# Editing a nanobody against ribosomal protein bS20

The starting design is a nanobody of 124 residues with no reliably predicted position on its target, so its contacts are uncertain. The target is bS20, a protein of the bacterial small ribosomal subunit.

Target sequence: MAHHKSAIKRIRTEQKARSRNRYYKRRVKEAIKSVLSSQNKEEALENFKRTVSLLDKLVNKRIFHRNKAANRKAKLARYINSLEQ

Starting design: QLQLVESGGGLVQAGGSLRLSCTASGRYYAIGWFRQGPGKEREFVASIDSLFDFIYYADSVKGRFTISRDNAKNTLYLQMNSLKSEDTAVYYCAKATNLRYILRFQGGEGIDVWGKGTRVTVSS

Predicted starting complex, target first:
């Protein structure tokens, strides 16, 4: 009896966590795409600020790995710098 | 100019499968496939960007075609399943070497190297 209720709660918690992680992973991809689709450097920098904020938030929540976030930021910065050539 | 060499085209019955290959030398920021059917303009099929390795498909091929890459062989692949007569076209490998156009690739912008094409004919 008690083990069954505890198992149900654990399953429900795991399903909620998986859904939240999937949502944030999609948001990160969309944020990165917004930087890449910017028409000029000013727009790209605005989108980059929002993307960095999202990545930092997710690292603090332990939804996104610190080293992976740093890699994403570095690649986006390289892209933004190319827009002045 | 750097070269793209396509292969794998041919005649296939509707519902069948083909795998196209493209040997790509040199650097690029986006690489992918376009096609041109009889009397039609060249259209985007699928691509990979080299910055984040994101994969993009045209809606008309999503779920049927799979793009992939073997970096050791410098080869891009397009696996085409559940082929339809509408897929009859010359398929071109294309790459963009300018980072600025990485997402505009799908619209055909910034493409500076095209292959000669490989013909795919889907018989009904």
């Amino acid at each position: 009896m008690a083990h069954h209720k505890s198992a149900i709660k654990r399953i429900r918690t795991e399903q909620k966590a998986r859904s939240r992680n999937r949502y944030y992973k999609r948001r990160v991809k969309e944020a990165i795409k917004s930087v890449l689709s910017s028409q000029n450097k000013e727009e790209a920098l605005e989108n980059f600020k929002r993307t960095v904020s999202l990545l930092d938030k997710l690292v603090n929540k332990r939804i996104f790995h610190r080293n992976k976030a740093a890699n994403r930021k570095a690649k986006l910065a390289r892209y933004i710098n190319s827009l002045e050539q | 100019q750097l070269q793209l060499v396509e292969s794998g085209g041919g005649l296939v019955q509707a519902g069948g499968s083909l795998r196209l290959s493209c040997t790509a030398s040199g650097r690029y920021y986006a690489i992918g496939w376009f096609r041109q059917g009889p009397g039609k303009e060249r259209e985007f099929v699928a691509s990979i960007d080299s910055l984040f390795d994101f994969i993009y498909y045209a809606d008309s091929v999503k779920g049927r075609f799979t793009i992939s890459r073997d970096n050791a062989k410098n080869t891009l692949y397009l696996q085409m399943n559940s082929l339809k007569s509408e897929d009859t076209a010359v398929y071109y490998c294309a790459k963009a070497t300018n980072l600025r156009y990485i997402l505009r690739f799908q619209g055909g912008e910034g493409i500076d190297v095209w292959g000669k094409g490989t013909r795919v004919t889907v018989s009904s």

All structures here, and every verdict on whether an edit strengthens, weakens or maintains binding, are computed rather than measured. Each design is made from the best so far, called the working design, and compared with it. Residues are numbered sequentially along each chain, without an antibody numbering scheme.

## Design 1: L99->W

L99->W, in the binder's third complementarity-determining loop (CDR3), scores below the starting design. A large indole ring replaces a branched aliphatic side chain, but neither version is placed reliably enough for contacts to explain the loss.

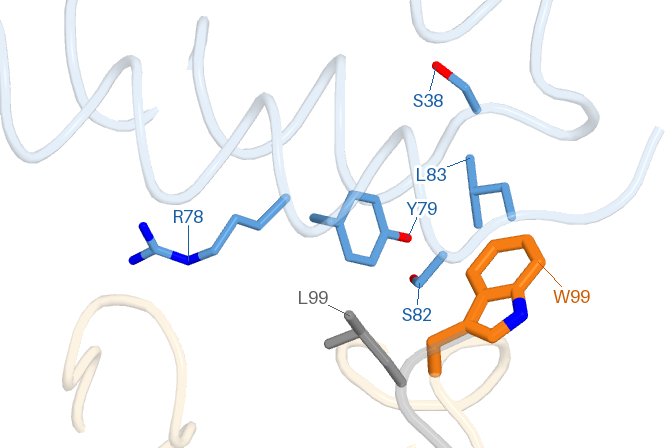
L99->W, with the old side chain gray, the new one orange, and target S38, R78, Y79, S82 and L83 blue. Dashes in these pictures mark polar contacts in a single prediction; a bond that most other predictions lack is treated as absent in the text.

## Design 2: R104->H

Further along CDR3, R104->H is predicted to impair binding. Histidine is shorter than arginine and mostly uncharged. The binder's placement remains uncertain, leaving the cause unknown.

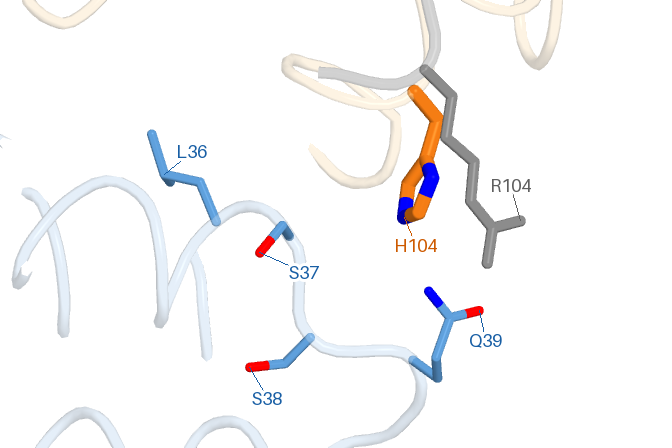
R104->H with target L36, S37, S38 and Q39.

## Design 3: F52->D

With F52->D, in CDR2, the binder scores below the starting design. Trading an aromatic ring for a small carboxylate may remove useful nonpolar surface, though neither version offers dependable contacts to check.

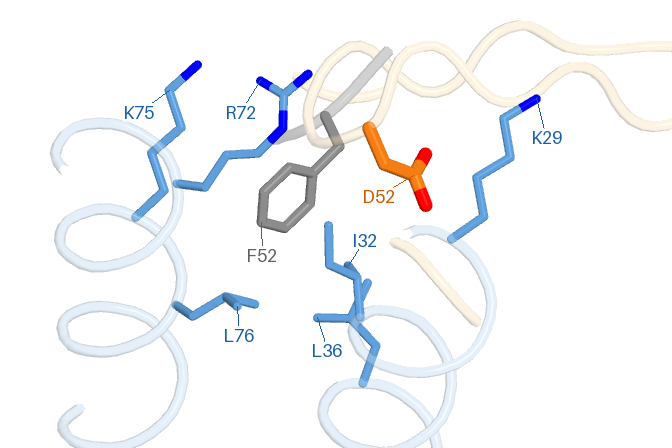
F52->D among target K29, I32, L36, R72, K75 and L76.

## Design 4: F52->W/L99->S

The pair F52->W/L99->S is predicted to impair binding. One edit enlarges a CDR2 ring, while the other makes a CDR3 side chain small and polar. Their effects cannot be separated, and the arrangement of the complex is still unresolved.

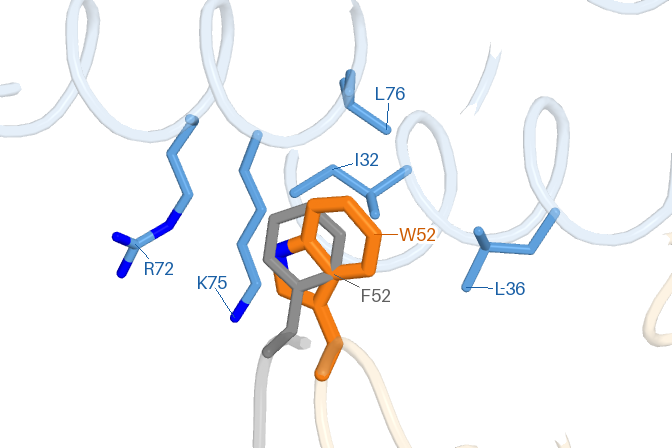
The F52->W edit with target I32, L36, R72, K75 and L76.

## Design 5: L99->M

L99->M scores above the starting design and gives the new working design. The binder now has a well-defined position, with its M99 resting against R78 and Y79 on a target helix. Methionine is hydrophobic like leucine, but longer and unbranched, which may let it adapt to the arginine's hydrocarbon stem and the tyrosine ring.

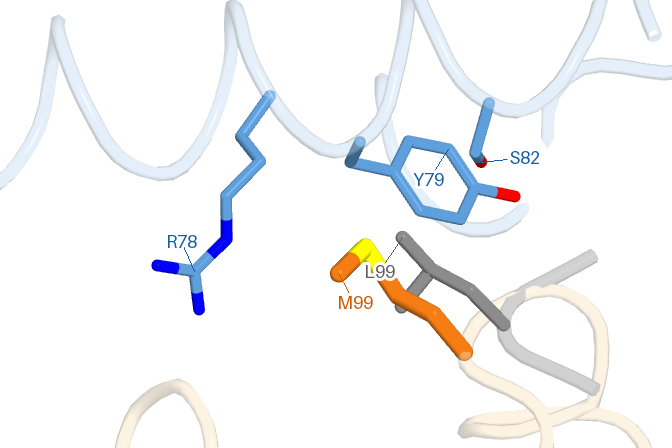
L99->M beside target R78, Y79 and S82.

## Design 6: F52->D/F54->Q

F52->D/F54->Q scores far below the working design. Before the edits, binder F52 lies among target I32, L36, R72, K75 and L76, spanning two helical segments, while binder F54 covers target K29, I32 and K33. With both rings replaced by polar groups, the binder has no dependable placement. Loss of a hydrophobic core is a likely cause, although each edit's share is unknown.

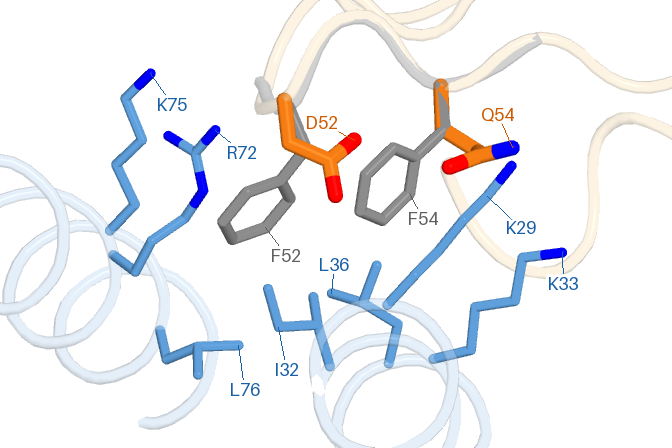
F52->D/F54->Q laid onto the earlier design's pose, with target K29, I32, K33, L36, R72, K75 and L76.

## Design 7: I55->T/L103->W

Together, I55->T/L103->W are predicted to improve binding, and both edits are carried forward. Binder position 55 is peripheral: isoleucine grazes target K29, and threonine grazes target K33. In CDR3, W103 lies against target L36 and S37 as leucine did, while binder R100 loses its close contact with target L83. The broad indole may cover its patch better, but neither edit is tested alone.

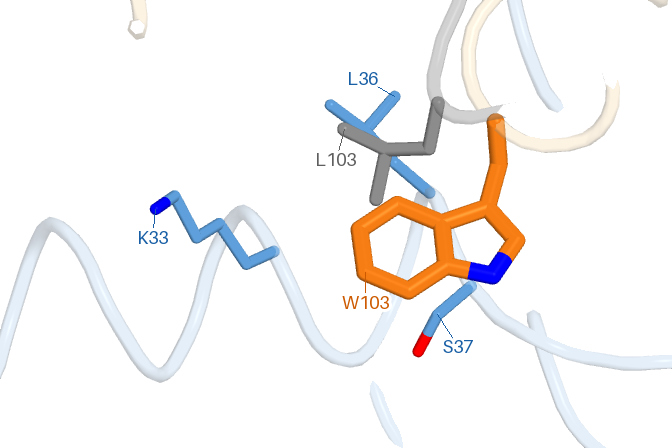
The L103->W edit with target K33, L36 and S37.

## Design 8: F52->V

F52->V is predicted to impair binding severely. The phenyl ring reaches target I32, L36, R72, K75 and L76, whereas the valine variant cannot be placed with confidence. Valine is also nonpolar, so hydrophobicity alone seems insufficient; it is probably too short to span the site.

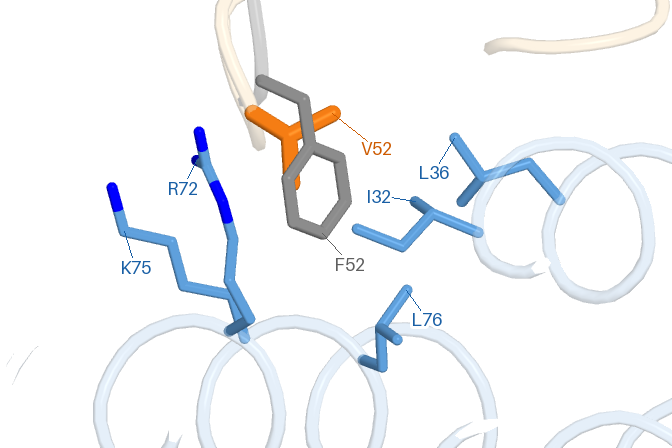
F52->V among target I32, L36, R72, K75 and L76.

## Design 9: F54->E

The design carrying F54->E scores far below the working design. The ring's contacts with target K29, I32 and K33 give way to an uncertain placement. Two lysines might seem to invite a carboxylate, but their long hydrocarbon stems, together with I32, probably present a surface better suited to a ring.

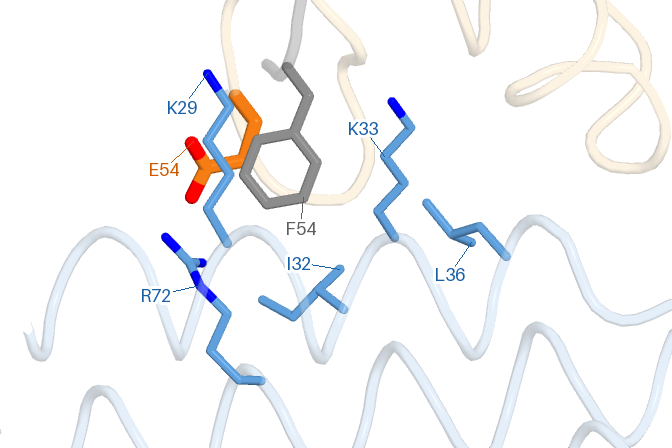
F54->E with target K29, I32, K33, L36 and R72.

## Design 10: F52->I

A large loss of binding is predicted for F52->I. The binder loses its defined position over target I32, L36, R72, K75 and L76. Isoleucine is larger than valine, yet its branched shape apparently cannot stand in for a flat phenyl ring.

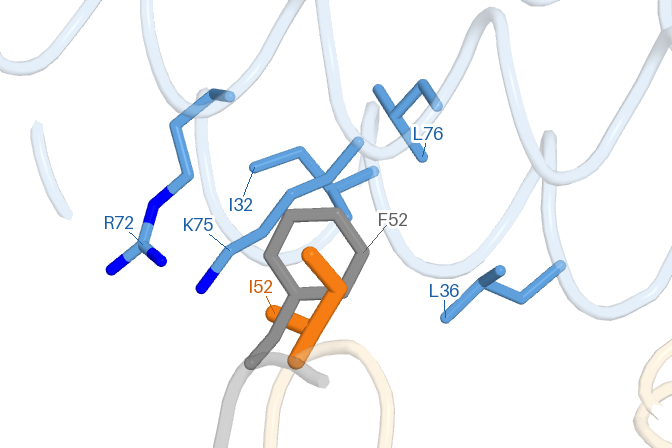
F52->I with target I32, L36, R72, K75 and L76.

## Design 11: M99->P

M99->P scores below the working design. Methionine lies against target R78 and Y79, whereas proline only brushes Y79, S82 and L83. Elsewhere, binder L51 shifts its packing from target K75 to Y79, and binder W103 gains target Q39. Proline's short reach and constrained backbone may both contribute to the loss.

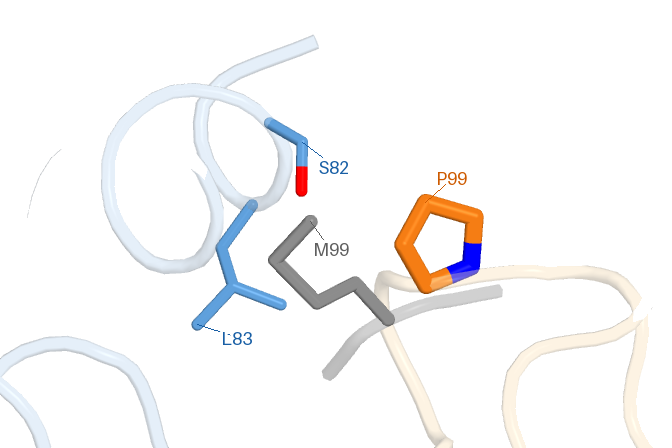
M99->P near target S82 and L83, with the old binder laid onto the new pose.

## Design 12: M99->Y

M99->Y is predicted to impair binding. Tyrosine meets target Y79 and S82 but gives up R78. Again binder L51 trades target K75 for Y79, and binder W103 picks up target Q39. The pattern shared with proline suggests that these new contacts do not repay the packing lost at R78 and K75.

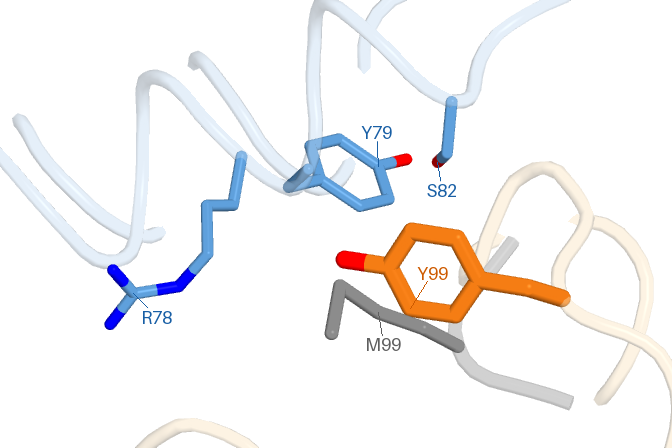
M99->Y beside target R78, Y79 and S82.

## Design 13: L51->D/Y56->D

With L51->D/Y56->D, in and beside CDR2, the binder scores far below the working design. Its D51 keeps leucine's backbone hydrogen bond and packing with target K75, and its D56 forms a salt bridge with target K33, where tyrosine had rested. These contacts do not explain the drop. One possibility is that stripping water from the carboxylates costs more than the charge pairing returns.

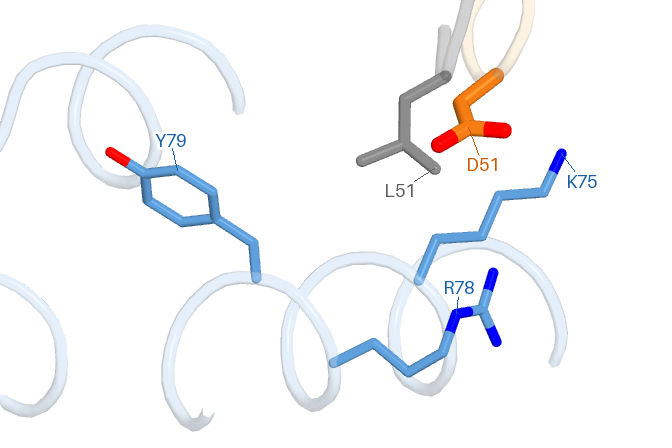
The L51->D edit with target K75, R78 and Y79.

## Design 14: F52->W

On its own, F52->W is predicted to impair binding greatly. Phenylalanine's fit among target I32, L36, R72, K75 and L76 is replaced by no reliable arrangement. Tryptophan is aromatic but presumably too bulky; alongside the smaller replacements, this points to a site selective for both size and shape.

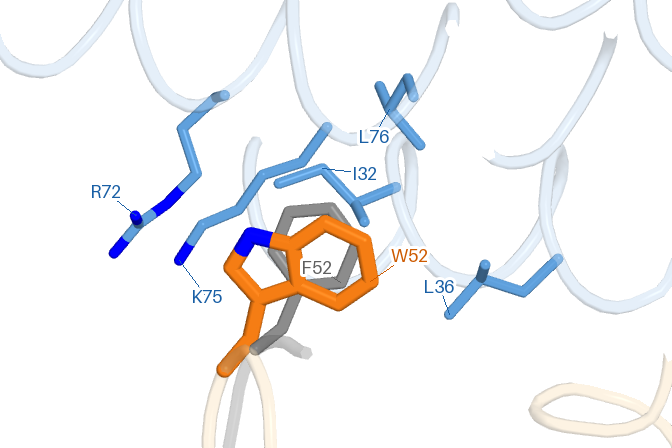
F52->W laid onto the earlier design's pose, with target I32, L36, R72, K75 and L76.

## Design 15: F54->D/R104->S

F54->D/R104->S scores far below the working design. Binder position 54 leaves target K29, I32 and K33 for a salt bridge with target R72, and position 104 loses its faint contact with target Q39.

The whole binder shifts. Its M99 exchanges target R78 for L36 and its W103 gains target I32, while its F52 loses target L36 and its L51 loses the backbone hydrogen bond to target K75. Design 9 makes the acid at 54 the likelier cause, though the two edits are not separated here.

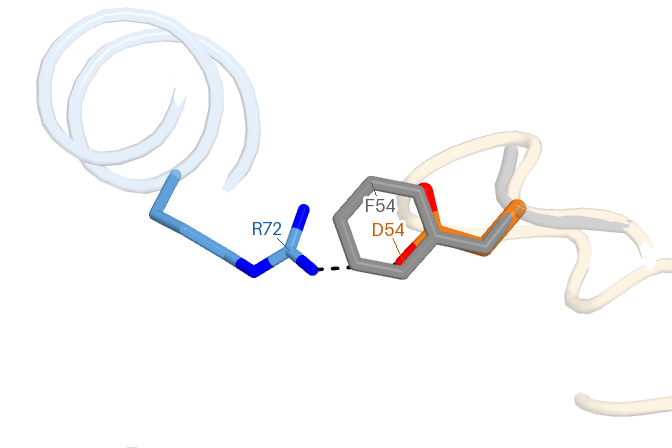
The F54->D edit and target R72, with the old binder laid onto the new pose.

## Design 16: R100->K

R100->K, in CDR3, scores far above the working design and is kept. Arginine makes only glancing contact with target Y79, S82, L83 and Q85, and lysine does the same without Q85. The positive charge remains on a smaller end group, and the contacts do not account for so large a gain.

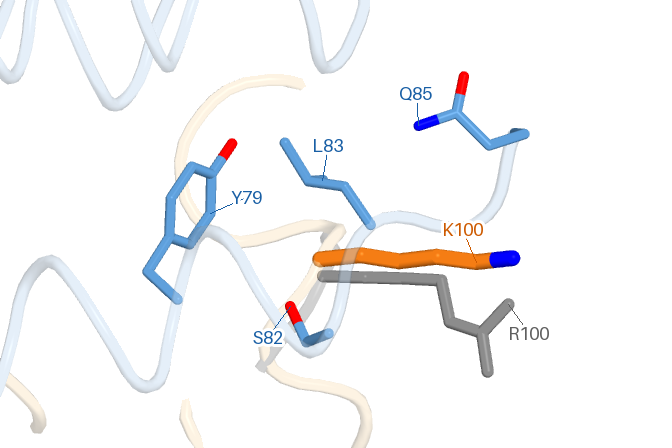
R100->K with target Y79, S82, L83 and Q85.

## The resulting design

Design 16 is the best overall. It carries I55->T/L99->M/R100->K/L103->W, scores far above the starting design and has a confidently predicted interface.

Final sequence: QLQLVESGGGLVQAGGSLRLSCTASGRYYAIGWFRQGPGKEREFVASIDSLFDFTYYADSVKGRFTISRDNAKNTLYLQMNSLKSEDTAVYYCAKATNMKYIWRFQGGEGIDVWGKGTRVTVSS

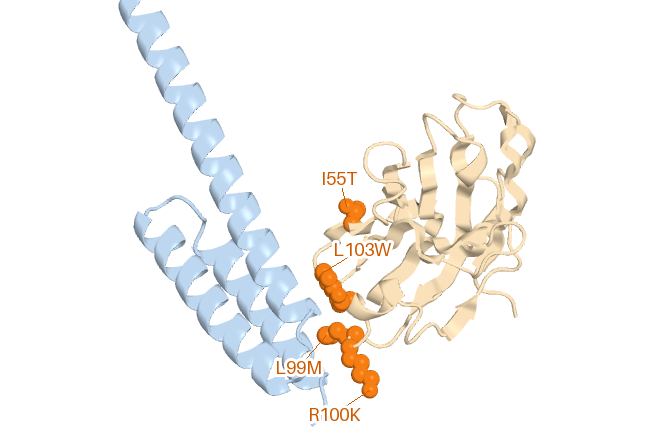
The whole final complex, with the target pale blue, the binder pale orange and side chains that differ from the start as orange spheres.

## What bS20 wants from a binder

The predictions favor nonpolar and aromatic side chains laid across the target's helices. In CDR2, they favor phenylalanine at 52, among target I32, L36, R72, K75 and L76, and at 54, over target K29, I32 and K33. Around this core, binder L51 contacts target K75 through packing and a backbone hydrogen bond, binder Y56 rests on target K33, and binder Y29 hydrogen-bonds to target R78.

In CDR3, flexible methionine is preferred at 99, where it finally meets target R78, Y79 and S82. Tryptophan at 103 covers target K33, L36 and S37, although its benefit is seen only together with binder T55. Lysine is favored over arginine at 100 despite its light contact.

The predictions argue against smaller or larger replacements for binder F52, and against leucine, proline or large aromatic rings at 99. They also discourage adding acids in and around CDR2 simply because the target is rich in lysine and arginine: every such design scores below its working design, even when a salt bridge forms.